# Shaping a minibinder against a bacterial nucleoside deaminase

The target is a bacterial nucleoside deaminase. Its binding site combines an exposed strand with neighbouring helices, offering backbone hydrogen bonds, hydrophobic patches and acidic side chains. The binder is an 85-residue minibinder. Nothing here is measured: every structure and every effect on binding is a computed prediction.

Target sequence: MSNSHQIFIEQTIELANQAKVNGNHPFGALLVWDGEVVLTAVNTVNTQNDITHHAELNLISAASRQFSSDELAEMTLYTSTEPCAMCAGAIYWSGIRKVVYGCSANTLGRIAGDSLMIPCREVLVHGAEPTDVIGPLLESEAEKVHHGFW

Starting binder sequence: DMTVKISVRLLRKQFESLLKSVPDDPKLRKQLYEAMDEEIADLKEHAESSSDSGKLVMSVSTYEEFRLRFQRKVRILEVQFREAQ

Predicted complex (target, then binder):
């Protein structure tokens, strides 16, 4: 795994901690285009009173208004915890085809209890175009934000 | 409002993509590149901060405003060019 993937996952973990401090669920995500972070997002479920406001969905909603699908296909989405099925679907529809995550859904399920725990690869494999998924990465660091939270 | 952090290089790349469909006329394209340079310069003045790496930081709303403004300028120049044919 490249050193740059680890650097960006570390930044998503920092974003996840920011979300937690602000009273939201501990999830952070960012987009990288040609080696540069161009957009970041955090979970805002509680502060915006909207259960769909996951970090990845917030990121994609903003990104789809700013960048074309061709540009998004050049980018990589980094997220602190494996995207749920909702966010995996949003990733596919956005045109993003490269995803890197820190903490796996399986690890989160052990910490927080099972919910919608389908691996994002299981959703994305049904896309007409393949999605390159890397993870877990830095999982021991990425899961720490979940300890004691749930 | 969420924030965008983007280098001048990537911003220029995005603005250049808006020129793909315009006629391949040297005078028109020169005007468009001059307009792009002006728009980037104006955006540099409006960014909340510049990083040491030459990156611009602004709200998503500000970024969208400048991008749409440049798109409108491209459309105006293209229409004027076609009407002059």
């Amino acid at each position: 795994m490249s050193n740059s993937h680890q650097i960006f996952i570390e930044q998503t973990i920092e974003l996840a901690n920011q979300a937690k401090v602000n009273g939201n669920h501990p999830f952070g995500a960012l987009l990288v285009w040609d080696g540069e972070v161009v957009l970041t997002a955090v979970n805002t479920v509680n502060t915006q009173n909207d259960i769909t406001h996951h970090a990845e969905l917030n990121l994609i909603s903003a990104a789809s208004r700013q960048f074309s699908s061709d540009e998004l296909a050049e980018m990589t989405l980094y997220t602190s915890t494996e995207p749920c099925a909702m966010c995996a679907g949003a990733i596919y529809w956005s045109g993003i085809r490269k995803v890197v995550y820190g903490c796996s859904a399986n690890t989160l399920g052990r910490i927080a209890g099972d919910s919608l725990m389908i691996p994002c690869r299981e959703v994305l494999v049904h896309g007409a175009e393949p999605t390159d998924v890397i993870g877990p990465l830095l999982e021991s660091e990425a899961e720490k934000v979940h300890h004691g939270f749930w | 409002d969420m924030t965008v952090k983007i280098s001048v290089r990537l911003l220029r790349k995005q603005f250049e993509s808006l020129l793909k469909s315009v006629p391949d006329d040297p005078k028109l394209r020169k005007q468009l590149y001059e307009a792009m340079d002006e728009e980037i310069a104006d955006l540099k003045e409006h960014a909340e901060s510049s990083s040491d790496s030459g990156k611009l930081v602004m709200s998503v709303s500000t970024y969208e405003e400048f991008r749409l403004r440049f798109q409108r300028k491209v459309r105006i120049l293209e229409v004027q060019f076609r009407e002059a044919q």

Each trial makes mutations in the best design so far and is compared with it.

## The binder's amino-terminal end and first helix

What happens with glutamate in place of Thr3 and histidine in place of Gln14? The pair is expected to help, and both are kept. Glu3, in the binder's first strand, only grazes the target, much as threonine does. His14, in the first helix, still rests against the target's Trp33 and Phe67 but gives up a hydrogen bond to its Glu71. The binder's Glu64 and Arg67 also gain contacts with the target's Gln66. Histidine's ring may suit its aromatic neighbours, though neither mutation can be credited alone.

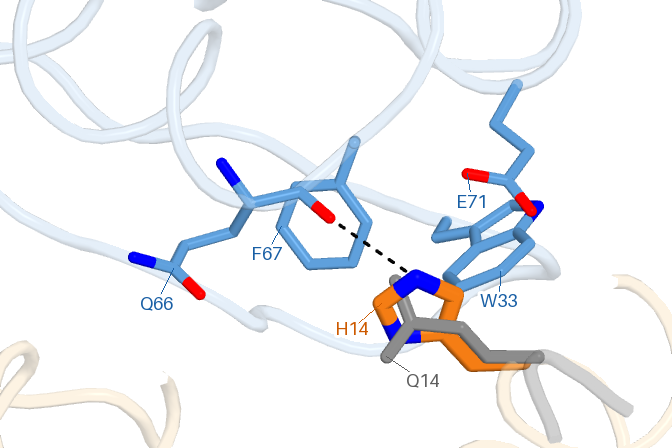
Histidine (orange) in place of Gln14 (gray), with the target's Trp33, Gln66, Phe67 and Glu71 in blue. Here and below, any dashes link polar atoms that lie close in one sampled model; a bond that most other predictions lack is treated as absent in the text.

How does the design fare with alanine in place of Met2 and valine in place of Ile6? Together they are expected to hurt badly, leaving no reliable model of the complex. Met2 reaches from a loop to the target's Leu39, Ala41, Asn58 and Ala62, whereas Ile6, in the first strand, just brushes its Val38. Alanine is probably too short to cover methionine's patch, but valine may contribute too.

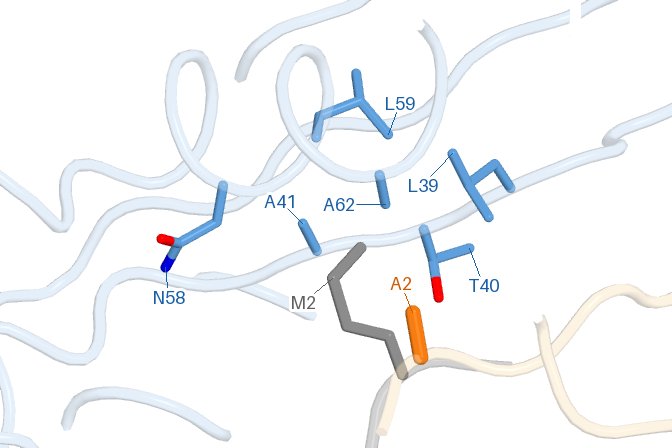
Alanine in place of Met2, near the target's Leu39, Ala41, Asn58 and Ala62.

## The binder's helices

What about glutamate in place of Ser61, in the third helix? This is expected to hurt. Neither side chain holds a steady contact with the target, so the effect may be indirect. The binder's Glu64 and Arg67 lose their contacts with the target's Gln66, and new hydrogen bonds from the binder's His14 and Val60 apparently do not compensate.

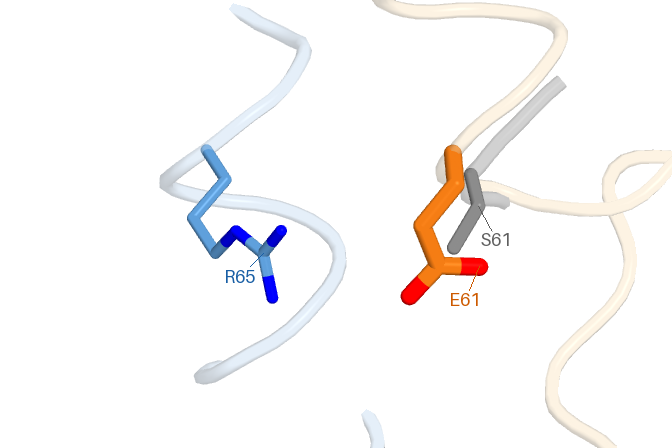
Glutamate in place of Ser61, shown with the target's Arg65.

What follows from glutamine in place of His14 and methionine in place of Arg67? The combination is expected to hurt. Gln14 regains its hydrogen bond to the target's Glu71, and the binder's Glu64 forms a salt bridge with the target's Arg65. In the third helix, however, methionine cannot replace arginine's hydrogen bonds to the target's Gln66 and Arg65 backbone. That loss is a plausible cause, though this trial does not isolate it.

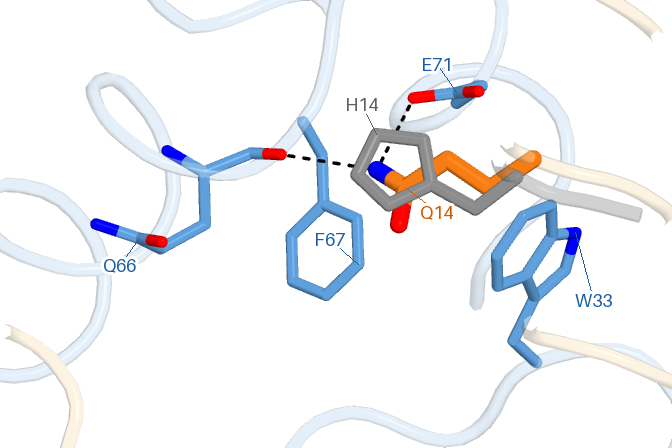
Glutamine in place of His14, beside the target's Trp33, Gln66, Phe67 and Glu71.

## Along the target's strands

Does glutamine in place of Lys55 matter? It is expected to help, and it is carried forward. Both residues, in the binder's third strand, hydrogen-bond to the backbone of the target's Val37, so the contacts do not explain the gain.

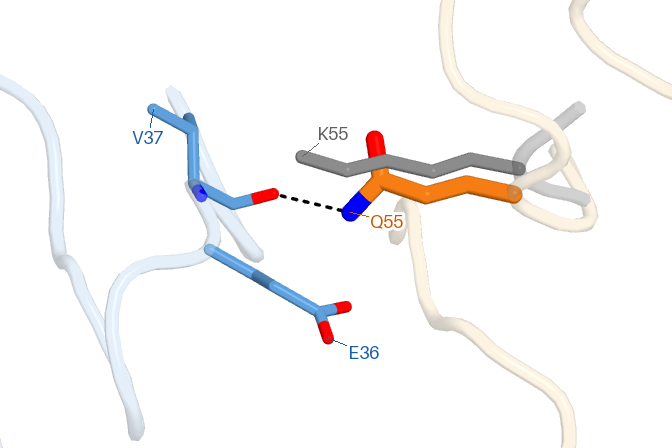
Glutamine in place of Lys55, next to the target's Glu36 and Val37.

What comes of arginine in place of Glu3 and phenylalanine in place of His14? They are expected to hurt greatly, and the binder can no longer be placed with confidence. Arginine reverses the charge at a position that skims the target's Val38, Leu39 and Thr40. Phenylalanine keeps a ring but cannot make histidine's hydrogen bond to the backbone of the target's Gln66. Either could be responsible.

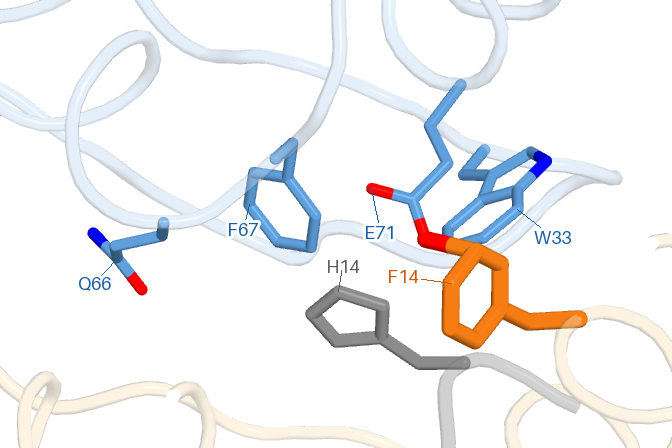
Phenylalanine in place of His14, with the target's Trp33, Gln66, Phe67 and Glu71.

And glycine in place of Lys13, with tyrosine in place of His14? This pair is also expected to hurt severely, with no dependable bound arrangement. Lys13 lies against the target's Trp33 and forms salt bridges with its Asp34 and Glu74. Glycine removes that side chain and may loosen the first helix, while tyrosine may be too bulky for histidine's spot.

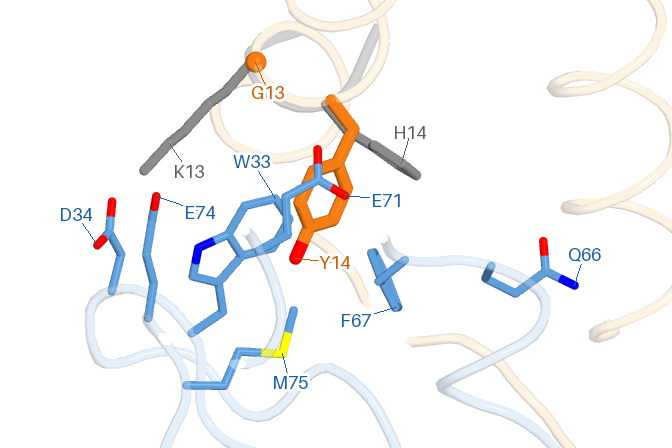
Glycine in place of Lys13 and tyrosine in place of His14, overlaid on the earlier pose near the target's Trp33, Asp34, Phe67 and Glu74.

What do phenylalanine in place of Leu10 and tyrosine in place of Arg67 do? They are expected to hurt a great deal, and the binder's placement becomes uncertain. Leu10, in the first helix, nestles against the target's Trp33, Asp34 and Glu36, where a rigid ring might not fit. Tyrosine is also unlikely to reproduce arginine's hydrogen bonds.

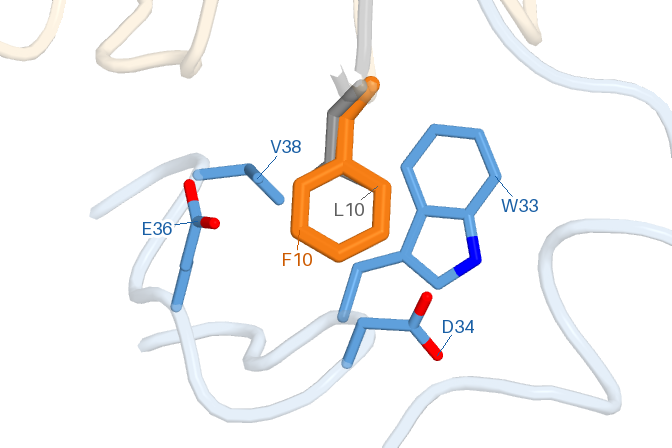
Phenylalanine in place of Leu10, overlaid on the earlier pose with the target's Trp33, Asp34, Glu36 and Val38.

How about threonine in place of Leu10? Even alone, this mutation is expected to hurt badly, and no trustworthy complex emerges. Threonine is shorter, more polar and less suited to helices, which suggests that leucine's hydrophobic reach toward the target's Trp33, or its support of the helix, matters.

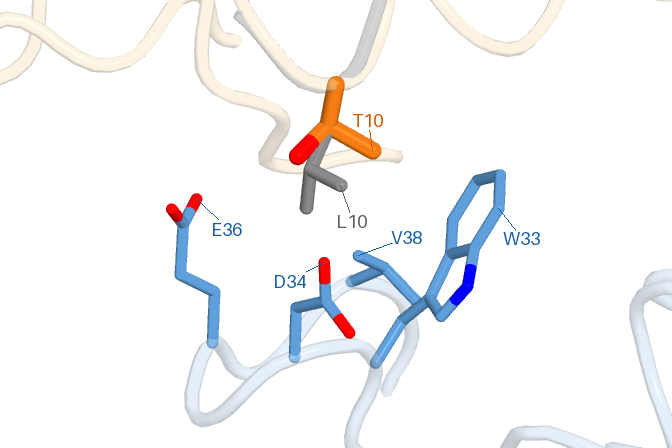
Threonine in place of Leu10, overlaid on the earlier pose with the target's Trp33, Asp34, Glu36 and Val38.

## Around the target's Gln66

What is the effect of leucine in place of Arg67? It is expected to hurt. Leucine leans on the target's Gln66 but loses the hydrogen bonds to that residue and to the target's Arg65 backbone. The binder's Glu64 trades its packing on Gln66 for a backbone hydrogen bond. Position 67 seems better served by a long hydrogen-bond donor than by nonpolar contact.

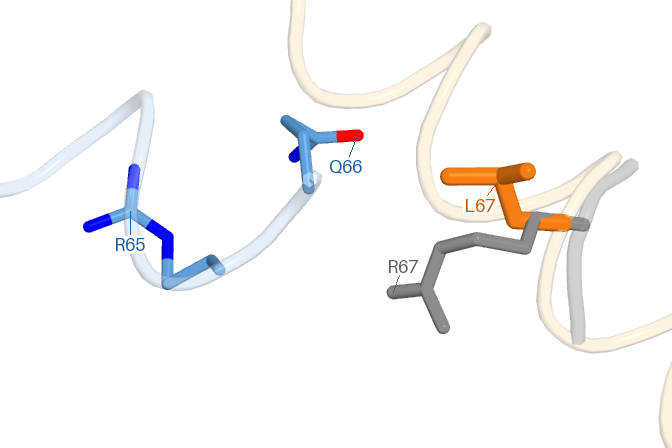
Leucine in place of Arg67, beside the target's Arg65 and Gln66.

Where do threonine in place of Arg9 and methionine in place of Arg67 lead? The two are expected to hurt heavily, leaving the binding geometry unresolved. Arg9, in the first helix, forms salt bridges with the target's Asp34 and Glu36, which neutral threonine cannot do. Losing these along with Arg67's hydrogen bonds plausibly weakens separate parts of the modelled interface at once.

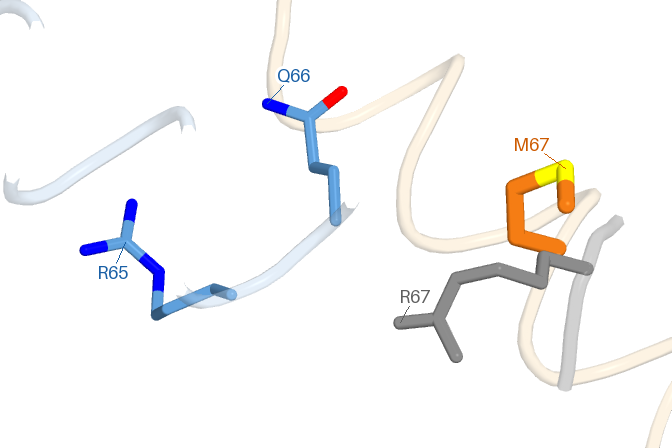
Methionine in place of Arg67, with the target's Arg65 and Gln66.

What changes with proline in place of Ser59 and phenylalanine in place of Tyr63? These mutations are expected to help, and both stay. Position 59, in the third strand, has no lasting target contact before or after. Phe63, in the third helix, keeps tyrosine's contact with the target's Gln66 and also meets its Phe67. Elsewhere, the binder's Ser7 gains a backbone hydrogen bond to the target's Glu36, while Met2 loses contact with the target's Asn58 and His14 loses its bond to the Gln66 backbone. Added aromatic packing may explain the gain, but so might proline's stiffening of the backbone.

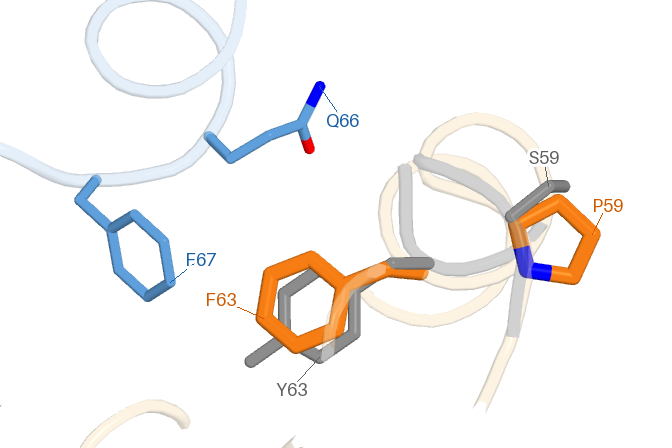
Phenylalanine in place of Tyr63 and proline in place of Ser59, with the target's Gln66 and Phe67.

## The binder's first helix and loops

Does arginine in place of Lys13 make a difference? It is expected to change little, so lysine stays. Both lie against the target's Trp33 and pair with its Glu74. Arginine adds a salt bridge to the target's Asp34, which lysine lacks in the best design so far, yet either long, positive side chain appears sufficient.

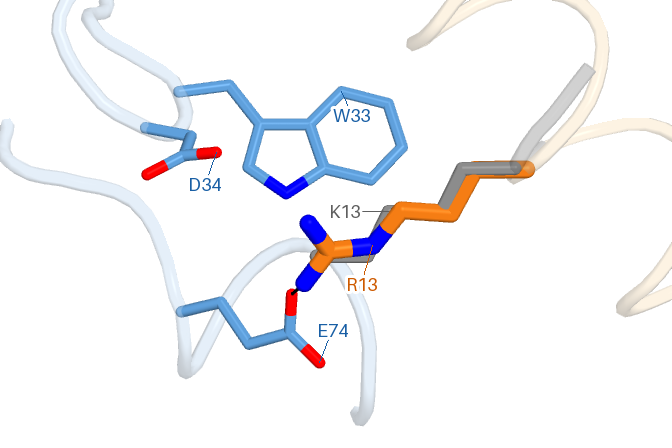
Arginine in place of Lys13, near the target's Trp33, Asp34 and Glu74.

What does phenylalanine in place of Met2 bring? The mutation is expected to hurt. The ring touches the target's Ala41 and Asn58 but loses its Leu39 and Ala62. The binder's Ser7 also loses its backbone bond to the target's Glu36, although His14 recovers its bond to the Gln66 backbone. Flexible methionine probably follows this surface better than a flat ring does.

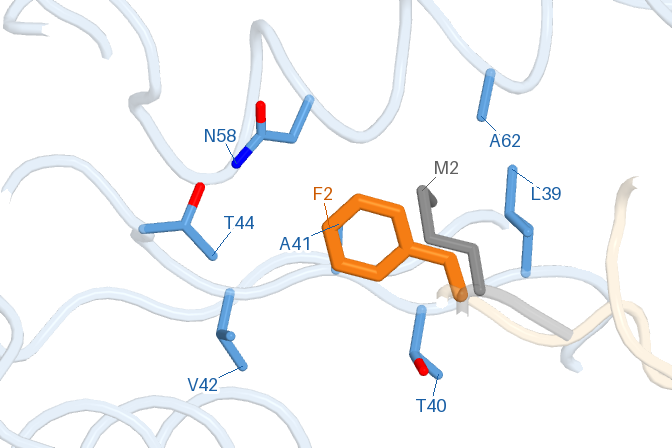
Phenylalanine in place of Met2, near the target's Leu39, Ala41, Asn58 and Ala62.

How do glutamine in place of Met2 and tyrosine in place of Glu64 fare? They are expected to hurt greatly. Gln2 exchanges methionine's hydrophobic packing for a hydrogen bond to the backbone of the target's Thr40. Tyr64, in the third helix, makes a backbone hydrogen bond with the target's Gln66 instead of packing there, and the binder's Arg67 loses its bond to that residue. New contacts from the binder's Leu10 and Lys13 to the target's Asp34 seem not to offset these losses.

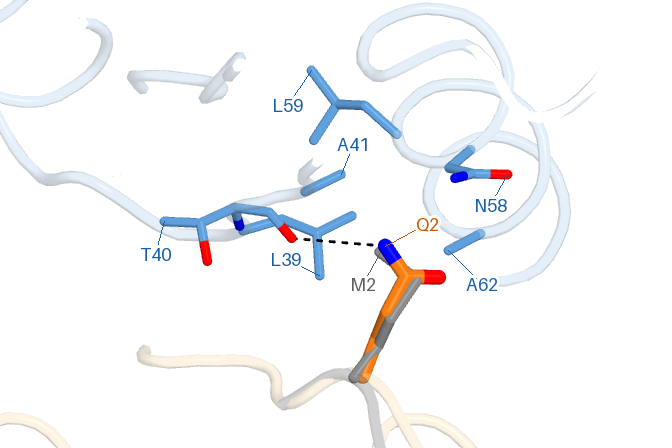
Glutamine in place of Met2, near the target's Leu39, Thr40, Ala41 and Ala62.

What of glutamate in place of Asp52? It is expected neither to help nor to hurt appreciably, and aspartate stays. This loop position keeps its charge and makes no steady target contact in either form.

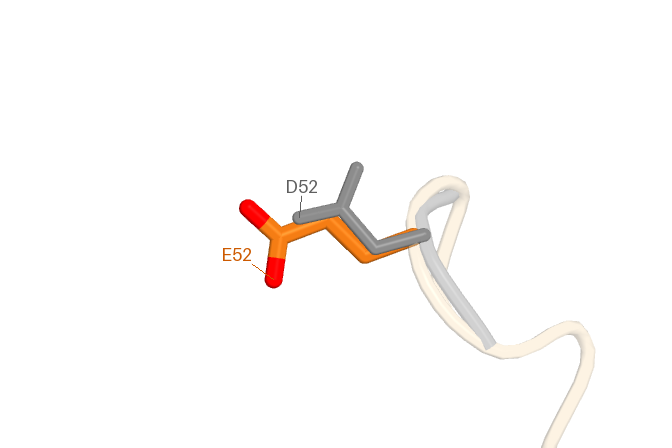
Glutamate in place of Asp52, with no target residue near enough to draw.

## The whole interface

The best design overall carries Glu3, His14, Gln55, Pro59 and Phe63. It is predicted to be far better than the starting design, and its interface is modelled with confidence.

Final binder sequence: DMEVKISVRLLRKHFESLLKSVPDDPKLRKQLYEAMDEEIADLKEHAESSSDSGQLVMPVSTFEEFRLRFQRKVRILEVQFREAQ

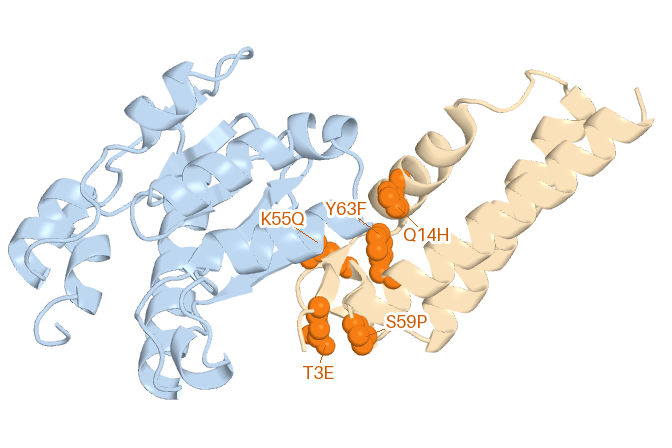
The final complex, with the target pale blue, the binder pale orange and side chains that differ from the start as orange spheres.

The predictions favor a binder that follows the target's strand, with Lys5, Ser7 and Gln55 hydrogen-bonding to the target's Val38, Glu36 and Val37, respectively. Position 2 is best served by flexible, hydrophobic methionine. Around the target's Trp33, they favor leucine at binder position 10, histidine at 14, and long, positive side chains at 9 and 13 for the nearby acids. At the target's Gln66, they favor phenylalanine at binder position 63 and hydrogen-bonding arginine at 67. The preferences at 9, 14 and 63 rest only on paired mutations.

The predictions argue against an aromatic ring at binder position 2, a small polar residue at 10, glutamate at 61 and nonpolar side chains at 67.